# Reading a minibinder's interface with MraZ

MraZ is a bacterial transcriptional regulator. The site considered here spans several helices, a patch of strands and the surrounding loops, mixing hydrophobic surfaces with charged side chains.

Target sequence: MAGLPPLLLGTYTPKIDAKGRMALPAKFRSQLGQGLVMARGQERCVYLLPFDEFRRIASQIQRVSVGNKAAREYLRVFLSGAVDQQPDKQGRVLVPQMLRDYANLGSDVVVIGVGTRAELWNKDTWESYLAEKEEGYSDIADDVLPEVEF

The binder has 63 residues and forms two helices joined by a loop.

Starting binder sequence: ESEAEKMKRKADEIPALIFQYDETIRLIYIAHHKGKITEEQAERLFEAAYMYLETQQDEVHNQ

This is the structural model for those sequences.
């Protein structure tokens, strides 16, 4: 859509240092450099959300949670693990121990852009996930991406 | 469908839509990462997936 900021795309392999800090990919700093929210993601990754995107997601789930217990429970889990972070002057962010434990993060990690958010993954877990999904991709692509002209 | 059954059905649908969305955007990423779609195609698909999720959540809420 015209006028939207650039989407978060690509694959990066930064390192997490001994203090738990990670340099944001340079291409993500326009979206995430003003501040970001880290939250627990499905498949044991960490979501990296622009602050406006986090608020939009939370507001949308809040709106639909009226009379919807599962949506309220999802929101509670999502919010309870969310931590806002400010990159330092060198573009590094702290990944809290709780999130490093949740996602089994060591020093070698993968950051991927998946549109309006990025995801931070254990490198081995990501490589296994990618290999598994690649093997099944052609069947799923026909069902999921029918409107894409290649 | 009783009101209790209707409320249970609606309660299950929102987490399922969110799970489907997460799987869809990761498949879009994989397609782009493997060179099967261009960056511009991936951008259009990410936007479409997002709009679809919002529409489906609103339809469940307004049932």
């Amino acid at each position: 859509m015209a006028g939207l900021p650039p989407l978060l795309l690509g694959t990066y392999t930064p390192k997490i240092d001994a203090k738990g800090r990670m340099a944001l990919p340079a291409k993500f700093r326009s979206q995430l450099g003003q501040g970001l929210v880290m939250a627990r993601g499905q498949e044991r990754c960490v979501y990296l959300l622009p602050f406006d995107e986090f608020r939009r997601i939370a507001s949308q789930i809040q709106r639909v949670s009226v009379g919807n217990k599962a949506a309220r429970e999802y929101l509670r889990v999502f919010l309870s693990g969310a931590v806002d972070q400010q990159p330092d002057k060198q573009g590094r962010v702290l990944v809290p121990q709780m999130l490093r434990d949740y996602a089994n993060l060591g020093s070698d990690v993968v950051v991927i852009g998946v549109g309006t958010r990025a995801e931070l993954w254990n490198k081995d877990t990501w490589e296994s996930y990618l290999a598994e999904k690649e093997e099944g991709y052609s069947d799923i692509a026909d069902d999921v991406l029918p409107e894409v002209e290649f | 469908e009783s009101e209790a059954e209707k409320m249970k059905r609606k309660a299950d649908e929102i987490p399922a839509l969110i799970f489907q969305y997460d799987e869809t955007i990761r498949l879009i990423y994989i397609a782009h990462h493997k060179g099967k779609i261009t960056e511009e195609q991936a951008e259009r698909l990410f936007e479409a997936a997002y709009m679809y999720l919002e529409t489906q959540q609103d339809e469940v809420h307004n049932q």

All structures and outcomes here are computed predictions, not measurements. Each step makes one mutation in the template, the best binder so far.

## Step 1: R26E

Binder R26, in helix 1, forms a salt bridge with target E119, hydrogen-bonds to the Q42 backbone and touches E43, W121 and Y129, close to the like-charged R117. With glutamate, the modelled interaction is about the same, and the template stays. E26 hydrogen-bonds to target Y129 and pairs with K133, suggesting that either charge can find a partner here.

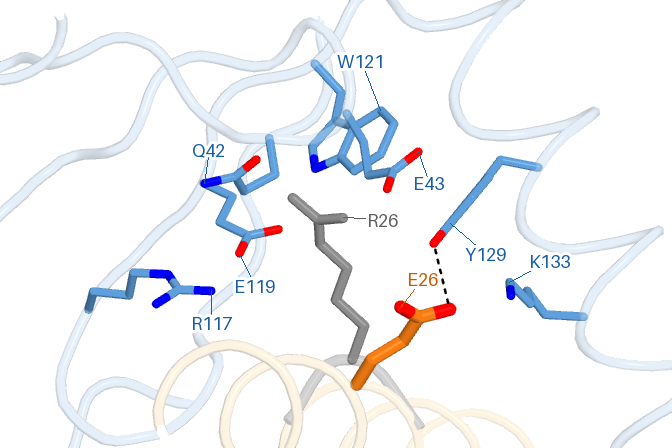
R26E, with the old side chain gray, the new one orange and target residues including R117, E119, Y129 and K133 blue. Dashes in these pictures mark polar contacts in a single prediction; the text follows the consensus of the predictions, so the two can differ.

## Step 2: H61R

Near the end of helix 2, H61 grazes target R63 and V64. Arginine makes little difference to the modelled interaction and is not kept. It rests against V64 and hydrogen-bonds to the R63 backbone, but repulsion between the arginines may cancel the benefit.

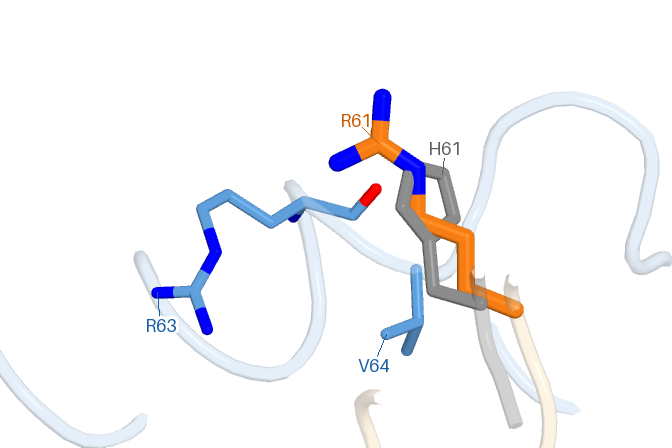
H61R beside target R63 and V64.

## Step 3: I37F

Phenylalanine replaces I37, a binder loop residue lying against target F150. The modelled interaction holds level, so isoleucine stays. The ring meets target L145 instead, apparently trading one hydrophobic contact for another.

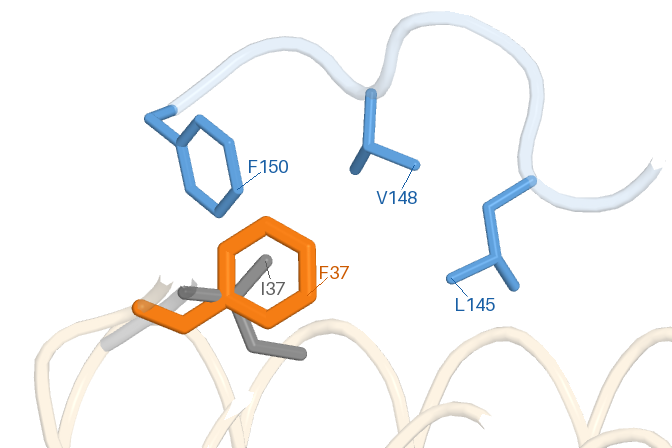
I37F with target L145, V148 and F150.

## Step 4: Y29R

Y29, in helix 1, hydrogen-bonds to target T11 and lies against I112, V114 and W126. With arginine, the modelled interaction gets weaker, and the template keeps tyrosine. The variant cannot be placed reliably, so its contacts are unknown. A long, charged side chain may be costly to bury among these hydrophobic neighbours.

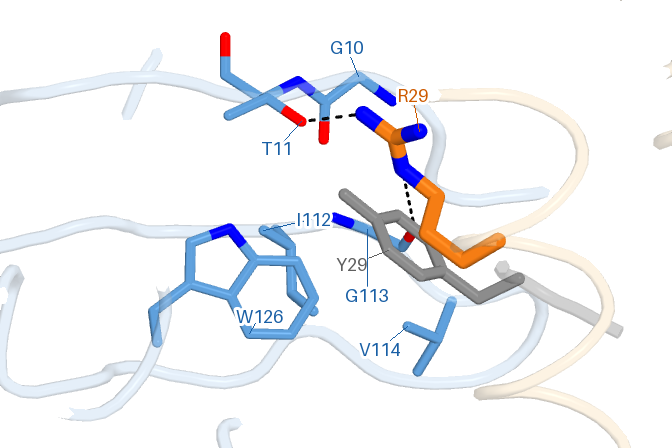
Y29R with target T11, I112, V114 and W126.

## Step 5: F46L

In helix 2, F46 covers target loop residues L7, L9, V114 and G115. Leucine leaves the modelled interaction much as it was and is set aside. It reaches all of these except L9, so a smaller hydrophobic group seems sufficient.

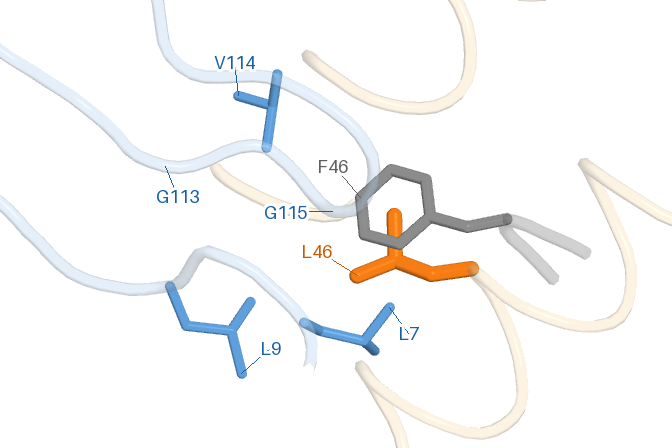
F46L among target L7, L9, V114 and G115.

## Step 6: P15L

Leucine replaces P15, which sits within helix 1 and makes no consistent contact with the target. The modelled interaction gets much stronger, and this variant becomes the template.

L15 settles against target A70 and A71. Nearby, binder A11 gains contact with target V64 and binder D12 hydrogen-bonds to target N68, while binder D22 loses its bond to target Q42. Proline lacks the backbone NH that helical hydrogen bonding needs, so leucine probably helps both by regularising the helix and by adding hydrophobic surface.

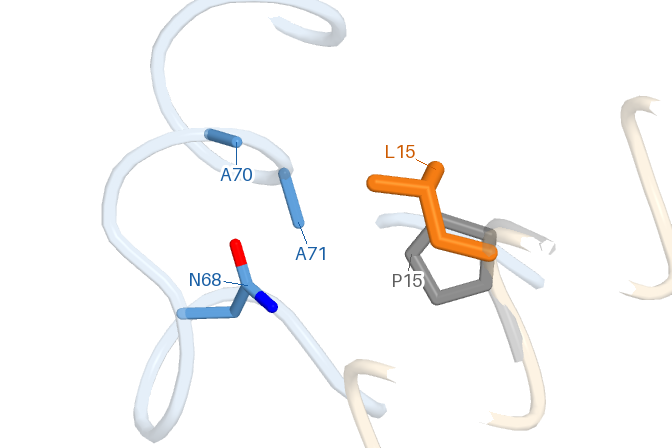
P15L near target N68, A70 and A71, with the old binder laid onto the new pose.

## Step 7: L45W

L45, in helix 2, touches target V148 and F150. Enlarging it to tryptophan brings no real change in the modelled interaction, and leucine remains. The new ring leans on target L145, seemingly relocating the contact without improving it.

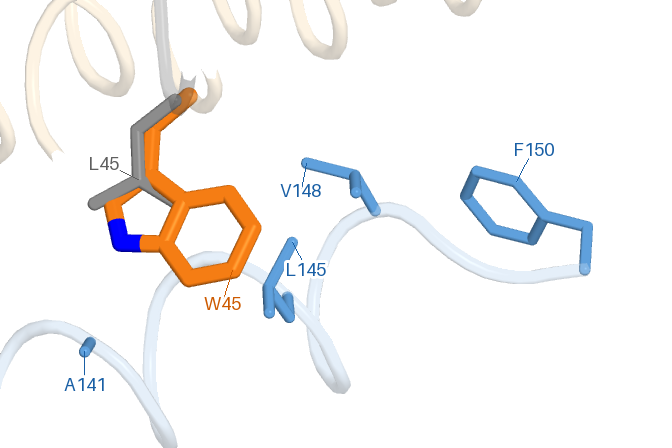
L45W with target L145, V148 and F150.

## Step 8: A11I

A11, in helix 1, nestles against target V64, G67 and N68. Isoleucine makes the modelled interaction weaker and is dropped. It touches target V64, A71 and Y74, and binder H61 gains a hydrogen bond to target Q60. However, binder L15 leaves target A70 and A71, and binder D12 loses its bond to N68. The branched side chain likely crowds this stretch of helix out of position.

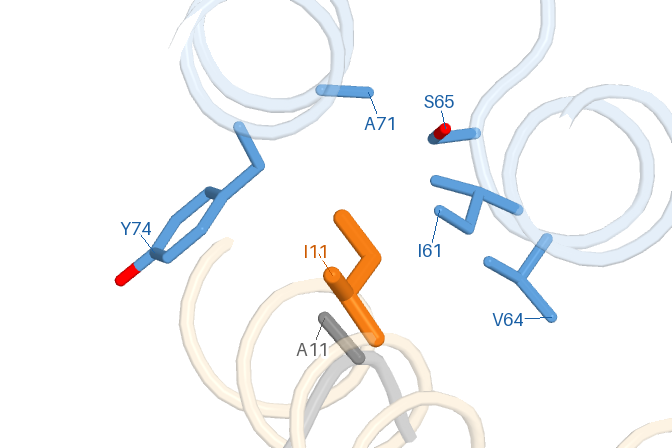
A11I near target V64, A71 and Y74, with the old binder laid onto the new pose.

## Step 9: D22N

Asparagine replaces D22, the helix 1 residue that forms a salt bridge with target R117. The modelled interaction is essentially unchanged, and aspartate stays. N22 hydrogen-bonds to target Q42 and R117, which may compensate for the lost charge pairing.

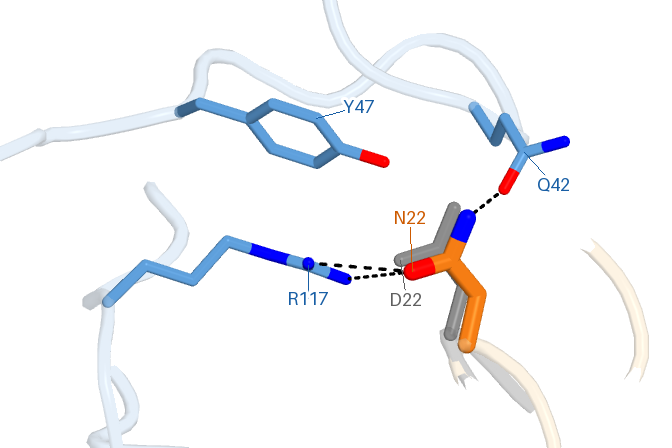
D22N with target Q42, Y47 and R117.

## Step 10: L45R

Binder L45, still against target V148 and F150, now becomes arginine. The modelled interaction is neither clearly stronger nor weaker, so the template stands. R45 only brushes target A141, D142 and L145, suggesting that the leucine's contacts contribute little.

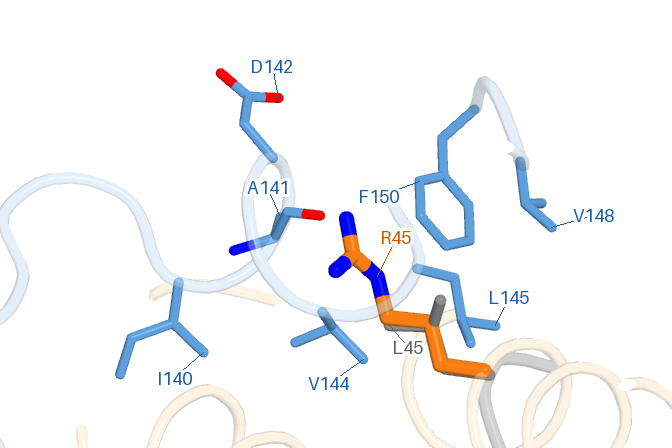
L45R with target A141, D142, L145, V148 and F150.

## Step 11: A11G

Glycine removes the methyl group of binder A11, the residue tucked against target V64, G67 and N68. The result is a much stronger modelled interaction and a new template.

G11 itself only skims V64 and N68, but other binder residues gain: K8 makes a backbone hydrogen bond to target N68, L15 reaches target Y74, and Q57 hydrogen-bonds to target R56. Glycine usually destabilises helices, yet here the freed space may let the helix seat better. That reading also fits isoleucine ranking below alanine.

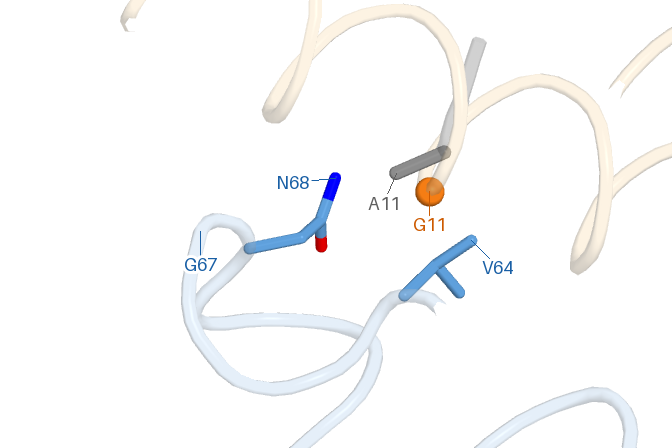
A11G beside target V64, G67 and N68.

## Step 12: M7L

Early in helix 1, M7 lies on target V66 and G67. The modelled interaction hardly shifts with leucine, so methionine is retained. The leucine makes only glancing contact with target G67 and N68, while binder R26 gains packing against target E119. Methionine's contacts appear dispensable.

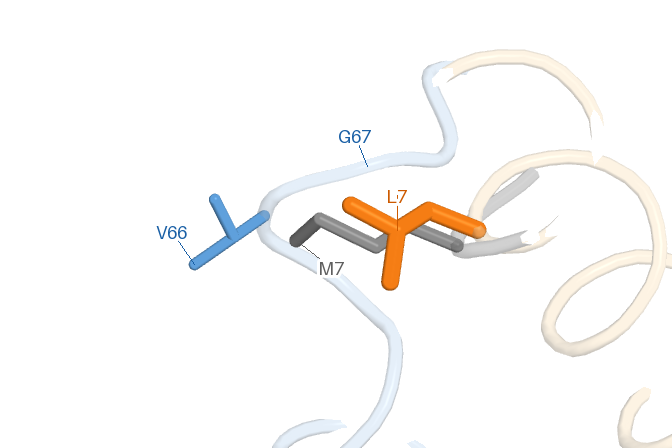
M7L beside target V66 and G67.

## Step 13: L27R

L27, in helix 1, touches target V144. Arginine gives a similar modelled interaction and is not carried forward. It stretches along target Y137, I140 and V144, but the broader contact does not explain the flat outcome.

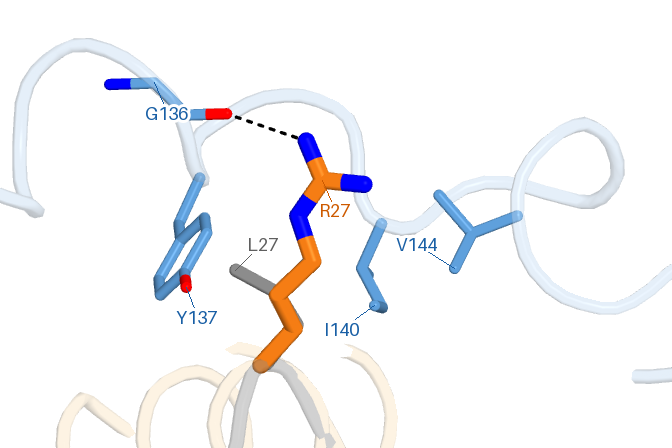
L27R with target Y137, I140 and V144.

## Step 14: D22L

Binder D22, paired with target R117, becomes leucine. The modelled interaction weakens, and the template keeps aspartate. L22 rests against R117 and makes a backbone hydrogen bond to it, but the salt bridge is gone. Contacts shift elsewhere too: binder L15 moves from target Y74 to I61, and binder I25 loses target V114. Since asparagine is tolerated, polarity probably matters more here than charge.

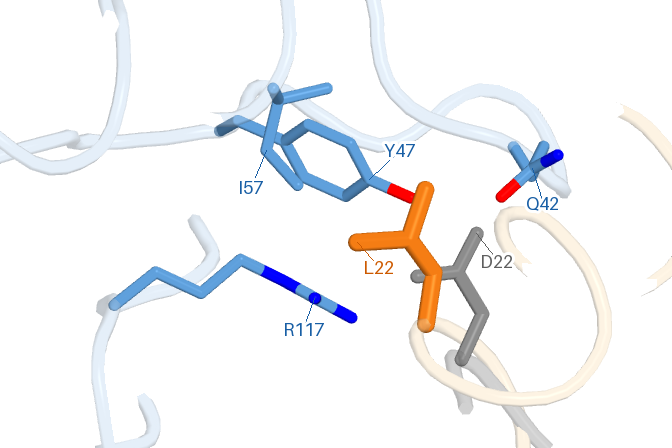
D22L with target Q42, Y47, I57 and R117.

## Step 15: Y29N

Asparagine replaces binder Y29, which bonds to target T11 and covers I112, V114 and W126. The modelled interaction gets stronger, and the mutation joins the template. N29 keeps the T11 bond and I112 contact while adding hydrogen bonds to the backbone of target G10 and G113. A short, neutral amide seems able to satisfy these backbone groups in a way that tyrosine and arginine do not.

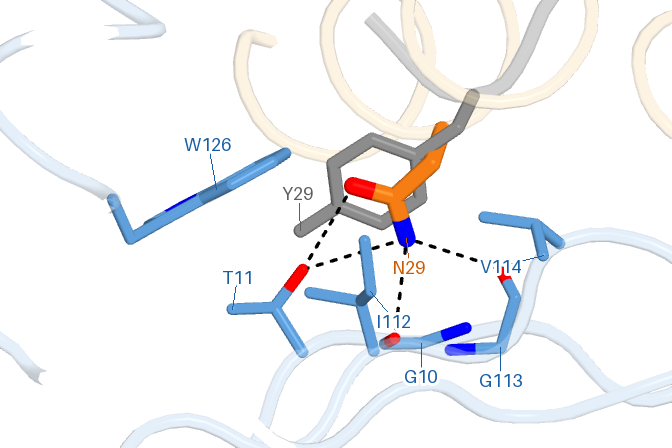
Y29N among target G10, T11, I112 and G113.

## Step 16: F46Y

Tyrosine adds a hydroxyl to binder F46, which sits on target L7, L9, V114 and G115. The modelled interaction stays about level, and phenylalanine is kept. Y46 preserves those contacts and hydrogen-bonds to the target G113 backbone, perhaps just repaying the cost of taking the hydroxyl out of water.

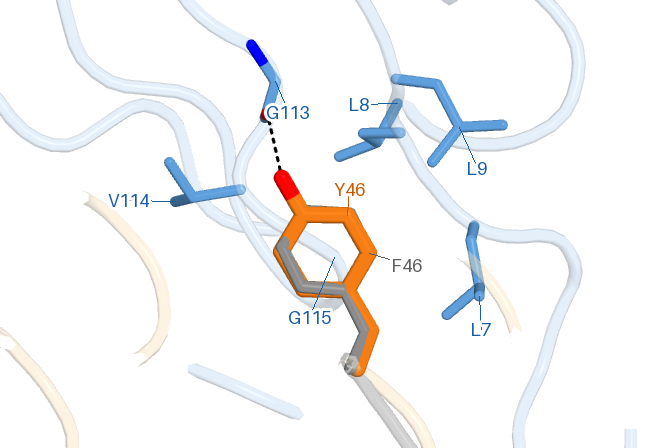
F46Y among target L7, L9, G113, V114 and G115.

## The final design

The best design carries A11G, P15L and Y29N. Its modelled interaction is much stronger than the starting binder's, and its interface is predicted with confidence.

Final binder sequence: ESEAEKMKRKGDEILALIFQYDETIRLINIAHHKGKITEEQAERLFEAAYMYLETQQDEVHNQ

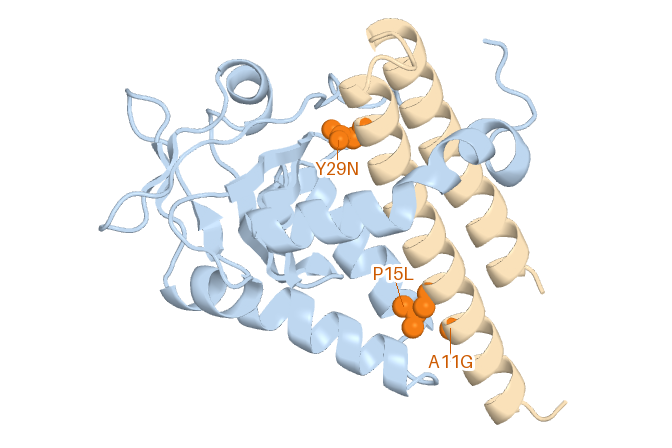
The final complex, with the target pale blue, the binder pale orange and side chains that differ from the start as orange spheres.

## What MraZ wants from a binder

The positions that change the ranking all lie in binder helix 1. The predictions favor glycine at 11, beside target V64 and N68, and a helix-friendly hydrophobic residue such as leucine at 15, against target A70, A71 and Y74. They also favor aspartate or asparagine at 22, facing target R117, and a short amide at 29 that bonds to the target backbone.

In helix 2, position 46 covers the patch around target L7 and V114 about equally well with leucine, phenylalanine or tyrosine. Binder positions 7, 26, 27, 37, 45 and 61 tolerate the mutations tried without predicted gain, so an added contact alone is no guarantee of improvement.

The predictions argue against bulk at 11, proline at 15, a hydrophobic side chain at 22 and arginine at 29.